Researcher: An isoleucine sits in a surface loop of our target, a 2Fe-2S ferredoxin from candidate-phyla bacteria, with histidines and acidic residues nearby.

The target sequence is: MGQEDEAVWTRVCRADEVPANGMKAFAVGGTSVLIVHTGAEFVAFQAMCPHEAIPLEQGIHDGCLLTCLEHTWQFDLKTGAPVGEAEEGLTGYRLREEGGAIYVALE

The starting minibinder, 89 residues long, is: SEEELEELIEELFQLLEQLRELLRRLREGDDGGDGGDDEHRRELRREFRRILREALRVLRKYEEENPDDEDVVETIKRLLILLIREFQQ

This is the structural model for those sequences.
Amino acid sequence: MGQEDEAVWTRVCRADEVPANGMKAFAVGGTSVLIVHTGAEFVAFQAMCPHEAIPLEQGIHDGCLLTCLEHTWQFDLKTGAPVGEAEEGLTGYRLREEGGAIYVALE
Amino acid sequence: SEEELEELIEELFQLLEQLRELLRRLREGDDGGDGGDDEHRRELRREFRRILREALRVLRKYEEENPDDEDVVETIKRLLILLIREFQQ
């Protein structure tokens, strides 16, 4: 019984829309999803900083840590866990790359 | 132009040096000797964030004007992120 039988995979973007070491937010399924290219893989998170409604795509990341621009909250890119002064982590989404496109499970 | 890119890089170095100096001053105030300077410490932290925002603005301009120079951009991002980690400790 694979998790794929229970998941609804929603197409987000082409993989080439997020260059290596970049990140970008996309509107999907009535919400906004941040797609991050860590340099090695793609990961997906909520698009807005949990501290304030600031788009995380306006920040920076180094492949390991994502830093929000406004109050410099930092998040681990492997898990979404808060780092340093951050008091909340990021909601992550399962992601798969298929046929040059990126899909996420929003549930 | 090359001259504009060199000016942006020089500005980035100046901003990075200012961030490092602010961190040094914050560390010196943190050794427990100066409990009456809470407002000064808050001012230093606000200044750090202001300069960080300026550094990110200049870096984005550099990236827009020189999209092929990924190595410089990535190096500066790594340096900024290390400085931010220290700032939050």

How do the two meet?

Modeller: Every structure and outcome here is a computational prediction, with no experimental measurement behind it. That isoleucine is target I60, and the binder reaches it with L56 on helix 2 and I81 on helix 3. From helix 2, R45 and R53 form salt bridges with target E85 and E70 respectively, while R60 hydrogen-bonds to the backbone of target Q58. From helix 3, E74 meets target N21, I84 rests against target T67 and Q74, R85 lies on target L65, and Q88 hydrogen-bonds to target T72.

Researcher: Call the best design so far the template, and compare each mutant with it. What does K77→M + L80→F do on helix 3?

Modeller: Predicted binding is reduced. In the template, K77 only grazes target N21, I60 and H61, and L80 just reaches target I60. The mutant has no reliably placed complex, so contacts cannot explain the loss, and neither mutation can be singled out.

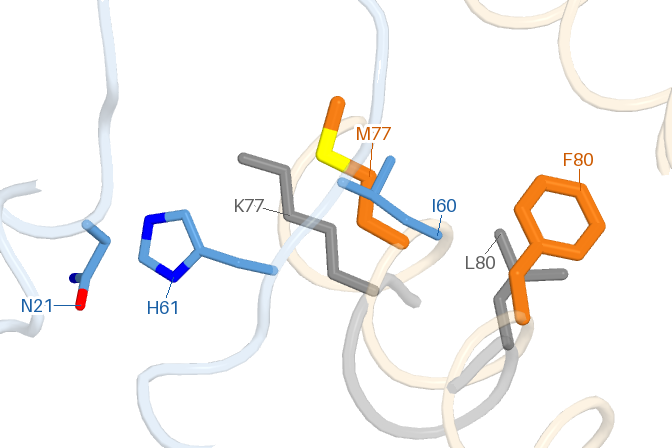
K77→M + L80→F near target N21, I60 and H61, with old side chains in gray, new ones in orange and target residues in blue. The close-ups each come from a single predicted structure, whose polar contacts are dashed; the description keeps to bonds found in a majority of the models.

Researcher: What about R85→Y, near the end of that helix?

Modeller: This mutant is a better predicted binder and becomes the template. Where the arginine lies against target L65, the tyrosine settles on target V83. Binder I81 also gains a backbone hydrogen bond with target Q74, and binder Q88 gains one to the backbone of target E85. The ring may suit the nonpolar valine and help seat the helix end.

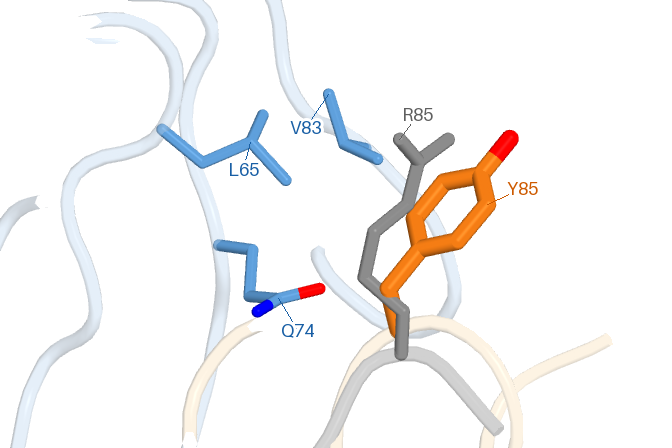
R85→Y with target L65, Q74 and V83.

Researcher: And L52→F, on helix 2?

Modeller: Computed binding goes up, so F52 joins Y85 in the template. Leucine contacts only target T72, whereas phenylalanine also reaches I60 and L69, probably covering more of this hydrophobic patch. Binder R49 now sits against target H71 and T72 as well, and hydrogen-bonds to the H71 backbone.

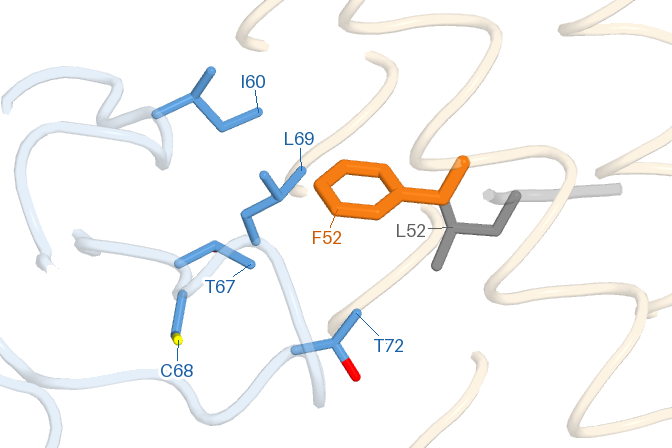
L52→F among target I60, T67, C68, L69 and T72.

Researcher: How does E74→N on helix 3 fare?

Modeller: Predicted binding is essentially unchanged, and the template keeps E74. Both side chains touch target N21, so the negative charge appears dispensable. Binder K77 loses a hydrogen bond to the N21 backbone at no evident cost.

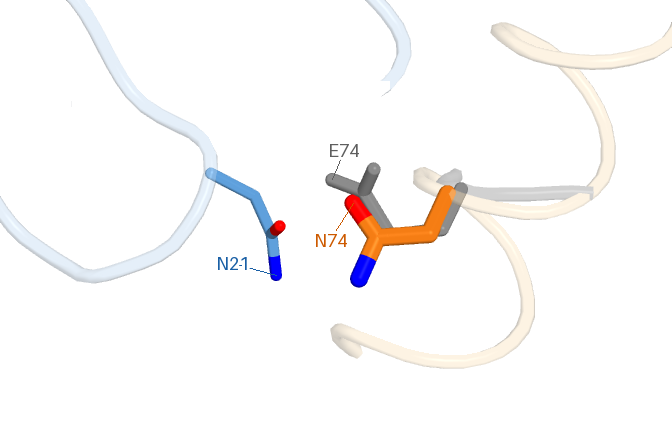
E74→N beside target N21.

Researcher: What happens with R60→H on helix 2?

Modeller: It is predicted to weaken binding greatly. The arginine lies along target Q58 and hydrogen-bonds to the backbone of Q58 and G59, while histidine hardly contacts either. The shorter, stiffer side chain probably cannot bring a donor to the loop's carbonyl oxygens.

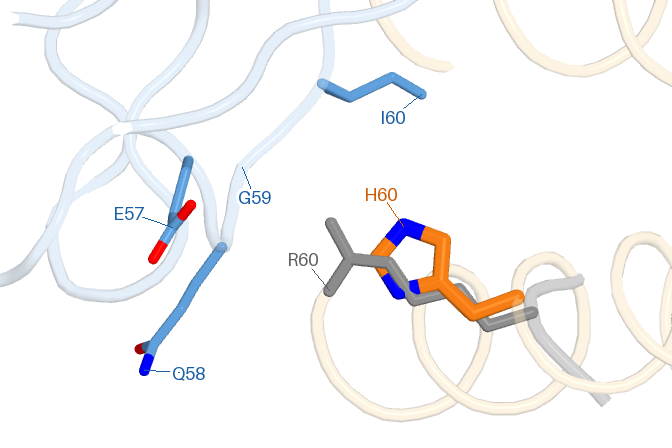
R60→H beside target E57, Q58, G59 and I60.

Researcher: And R53→V, on the same helix?

Modeller: Computed binding goes down sharply. R53 rests on target L69 and E70, forming both a salt bridge and a backbone hydrogen bond with E70. Valine merely brushes L69. Its neighbours suffer too: binder R49 stops packing against target H71 and T72, and binder F52 against target L69. The arginine seems to support this whole stretch of interface.

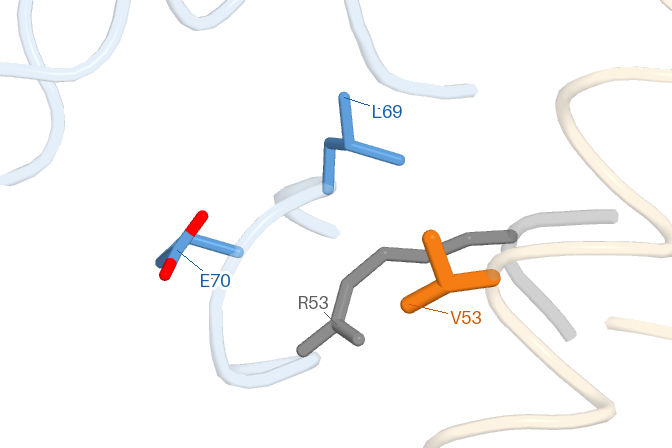
R53→V with target L69 and E70.

Researcher: What does the longer side chain of R53→M give?

Modeller: A poorer predicted binder, though the drop is smaller than with valine. Methionine also gives up the interactions with target E70 and only skims L69. Binder R49 again loses its packing, and binder F52 leaves target I60, although binder Y85 picks up target L65. Length alone apparently cannot replace arginine's charged, hydrogen-bonding tip, and R53 stays.

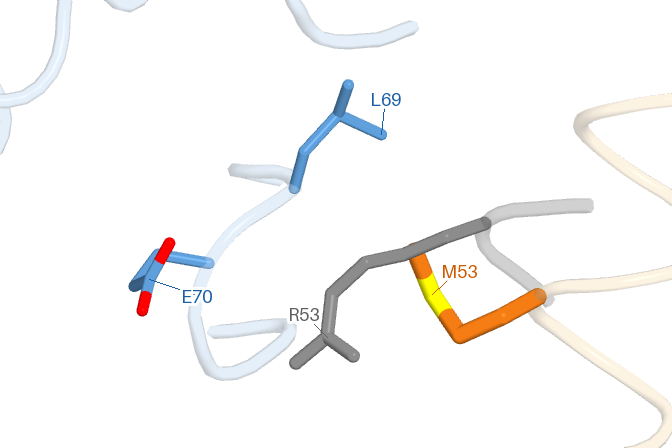
R53→M with target L69 and E70.

Researcher: One turn along helix 2, how about L56→Q?

Modeller: That is expected to hurt a great deal. In the current template, leucine contacts target G59 and I60. Glutamine meets target L69 instead, and binder R49 loses its hold on target H71 and T72. A polar amide is probably a poor match for the hydrophobic surface between I60 and L69.

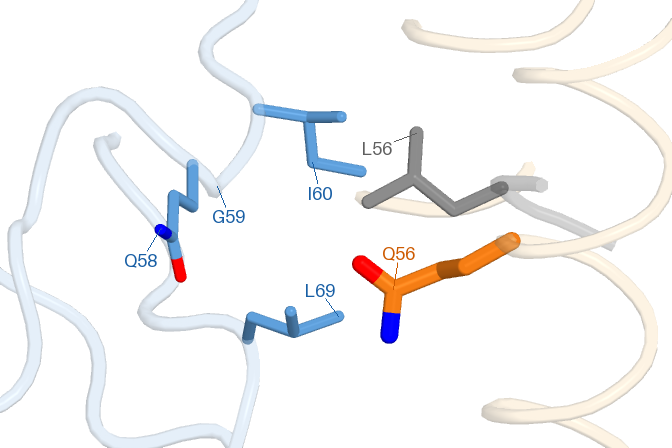
L56→Q among target Q58, G59, I60 and L69.

Researcher: What does K77→N do on helix 3?

Modeller: Predicted binding is reduced, so the lysine stays. It hydrogen-bonds to the backbone of target N21, whereas asparagine bonds to the backbone of target H61 and touches I60. Binder E74 also loses contact with N21. With gains as well as losses, the contacts do not clearly explain the drop.

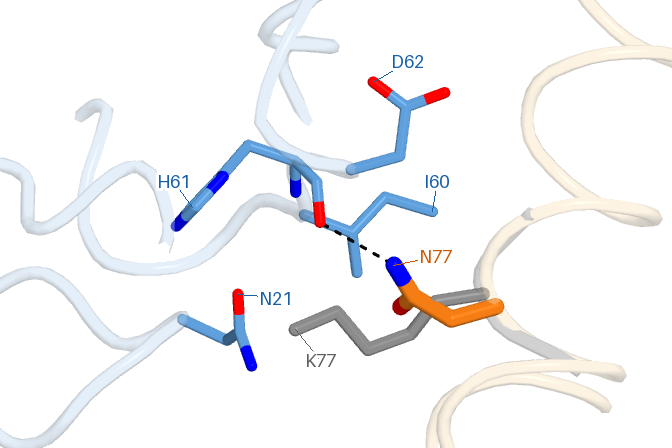
K77→N near target N21, I60, H61 and D62.

Researcher: And L56→V + I84→V, one mutation on each helix?

Modeller: The pair is predicted to strengthen binding, and both valines enter the template. V56 keeps target I60 and trades G59 for L69. V84 meets the same target residues as the isoleucine: T67, T72 and Q74. Binder K77 gains contact with target I60, while binder Q88 loses one hydrogen bond to target T72. Smaller nonpolar side chains may let the helices fit more comfortably, but the credit cannot be divided between them.

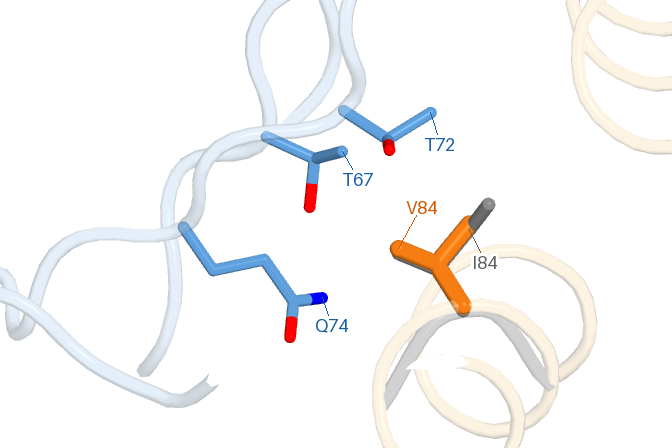
The I84→V mutation with target T67, T72 and Q74.

Researcher: What comes of E74→Q on the binder?

Modeller: Computed binding holds about level, and the template stays as it is. Glutamine touches target N21 just as glutamate does, again suggesting that this contact needs no charge.

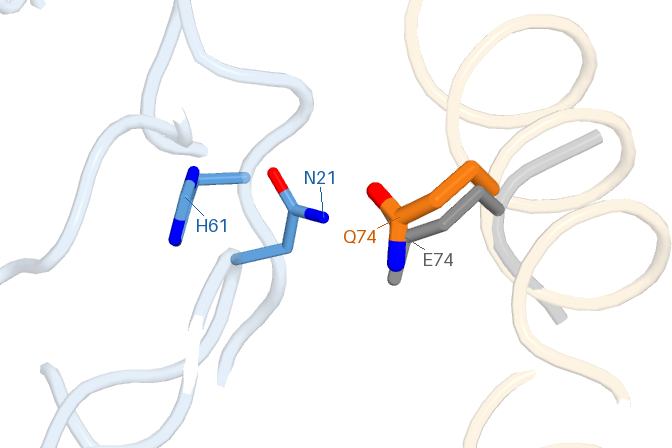
E74→Q near target N21 and H61.

Researcher: How about R45→K on helix 2?

Modeller: It is expected to make little difference, and R45 is retained. The arginine's salt bridge with target E85 fades to a marginal contact with lysine, while binder Q88 regains its hydrogen bond to target T72. Either that bridge contributes little or the regained bond offsets it.

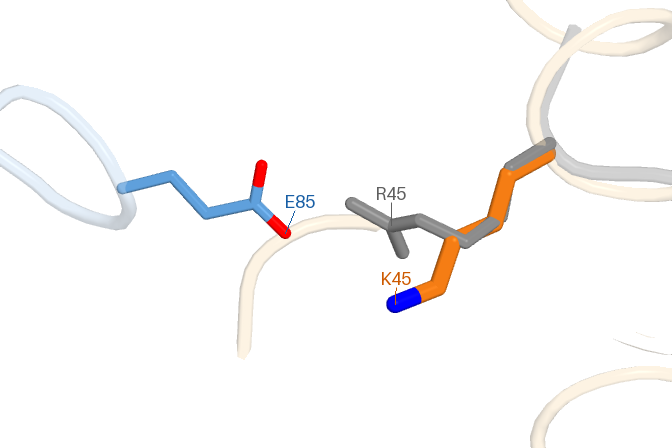
R45→K beside target E85.

Researcher: And R49→L, a turn further on?

Modeller: This is a poorer predicted binder. Leucine still lies against target H71 and T72, but it lacks the arginine's hydrogen bonds to T72 and the H71 backbone, and its salt bridge with target E85. Those polar links seem to matter, since the loss comes even though binder R53 regains a salt bridge with target E70 and binder Q88 a hydrogen bond with target T72.

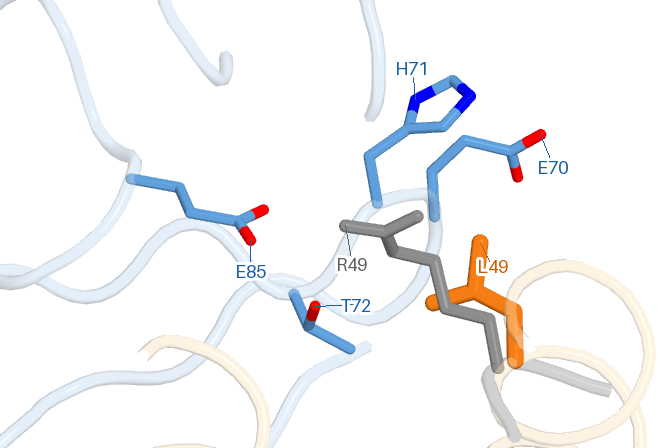
R49→L among target E70, H71, T72 and E85.

Researcher: What is the effect of V84→Q on helix 3?

Modeller: Computed binding goes down, and the valine stays. Glutamine adds hydrogen bonds to the side chain and backbone of target T72 and still meets target Q74, but gives up target T67. Binder R49 and Q88 each lose a hydrogen bond to T72, and binder R53 loses packing against target E70. The amide may simply compete for a partner that is already satisfied.

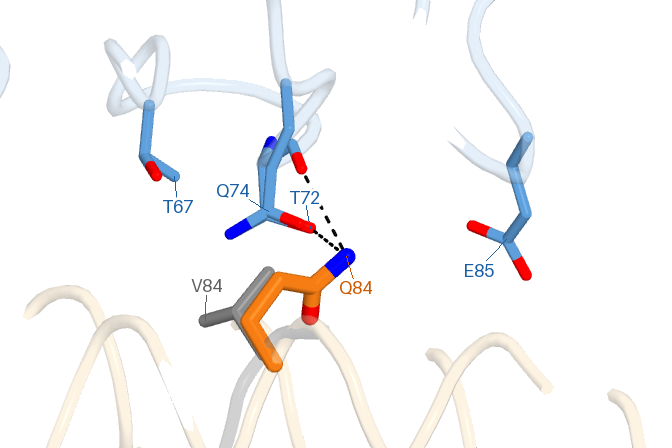
V84→Q with target T67, T72, Q74 and E85.

Researcher: And those two positions together, as R49→N + V84→Y?

Modeller: Predicted binding is greatly reduced. The mutant's placement on the target is too uncertain to read contacts from. Asparagine may be too short for the arginine's links to target H71, T72 and E85, and tyrosine too bulky for the valine's place against target T67, T72 and Q74. Their effects cannot be separated.

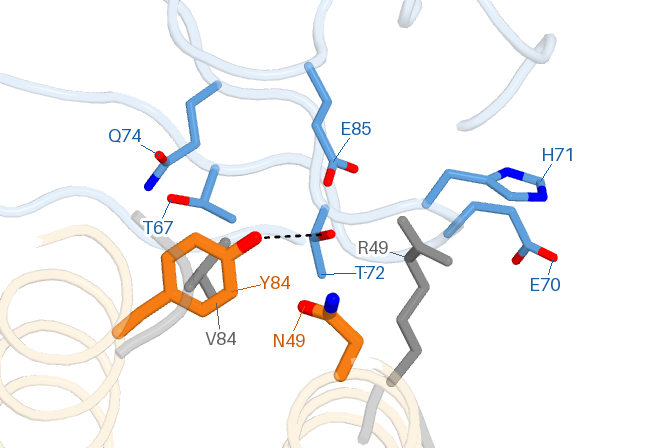
R49→N + V84→Y near target T67, E70, H71, T72, Q74 and E85.

Researcher: What about E74→Q + K77→T on helix 3?

Modeller: Predicted binding is about the same, and neither mutation is carried forward. The glutamine makes only faint contact with target N21. Threonine loses the lysine's hydrogen bonds to the backbone of target N21 and H61 but stays against I60, so those bonds look dispensable in this setting.

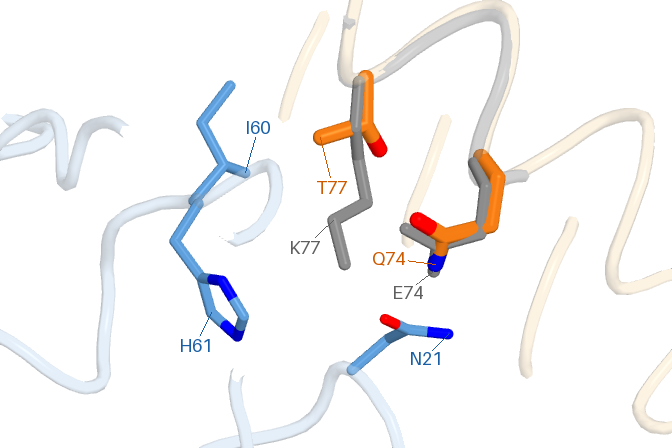
E74→Q + K77→T near target N21, I60 and H61.

Researcher: How does R60→Q + E74→F compare?

Modeller: Computed binding barely moves, so the template stands. Glutamine keeps the hydrogen bond to the backbone of target Q58 and loses the one to G59. Phenylalanine contacts target D62 as well as N21. Binder K77 loses its bond to N21, and binder Q88 gains one to target T72. Keeping the Q58 bond may be why glutamine is tolerated where histidine is not, though the phenylalanine could be masking a cost.

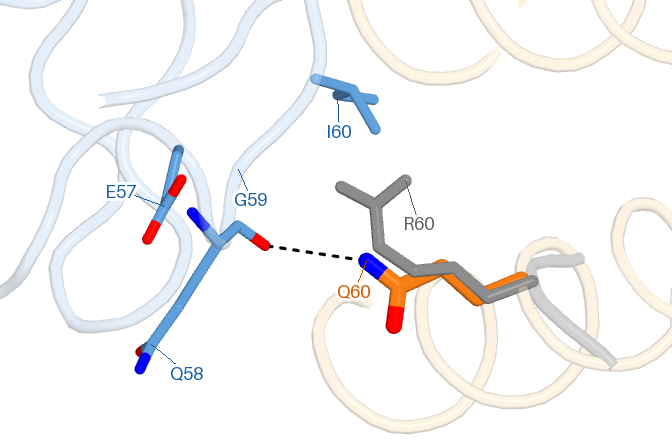
The R60→Q mutation beside target E57, Q58, G59 and I60.

Researcher: Which design is best overall?

Modeller: The one carrying L52→F + L56→V + I84→V + R85→Y. It is a far better predicted binder than the start, and its interface is modelled with confidence.

Its sequence is: SEEELEELIEELFQLLEQLRELLRRLREGDDGGDGGDDEHRRELRREFRRIFREAVRVLRKYEEENPDDEDVVETIKRLLILLVYEFQQ

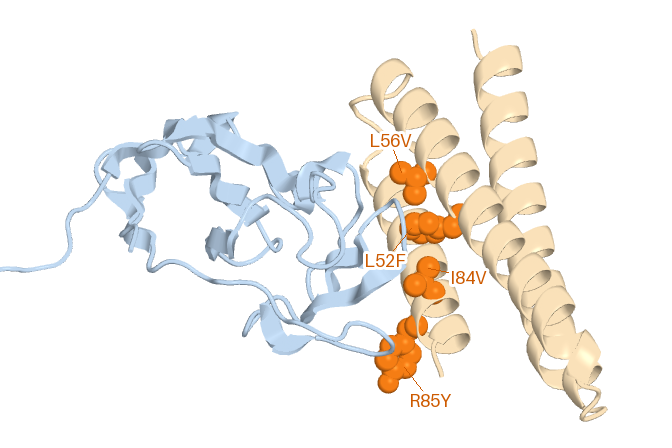
The final complex, with the target in pale blue, the binder in pale orange and side chains that differ from the start as orange spheres.

Researcher: So what does this target want from a binder?

Modeller: The predictions favor a nonpolar centre around target I60 and L69, covered by an aromatic ring at binder 52 and a small aliphatic residue at 56, with binder L80 and I81 alongside. On helix 3, they favor a compact nonpolar residue at 84, against target T67, T72 and Q74, and tyrosine at 85, against target V83. The valines at 56 and 84 are supported only as a pair.

Around that centre, they favor long hydrogen-bond donors: arginine at binder 49 for target H71, T72 and E85, arginine at binder 53 for target E70, and a side chain at binder 60 that reaches the backbone of target Q58. Binder 74 is tolerant, 45 accepts lysine, and 77 accepts threonine alongside E74→Q.

The changes to avoid are nonpolar replacements for binder R49 or R53, glutamine at 56 or 84, histidine at 60 and asparagine at 77, along with the pairs K77→M + L80→F and R49→N + V84→Y.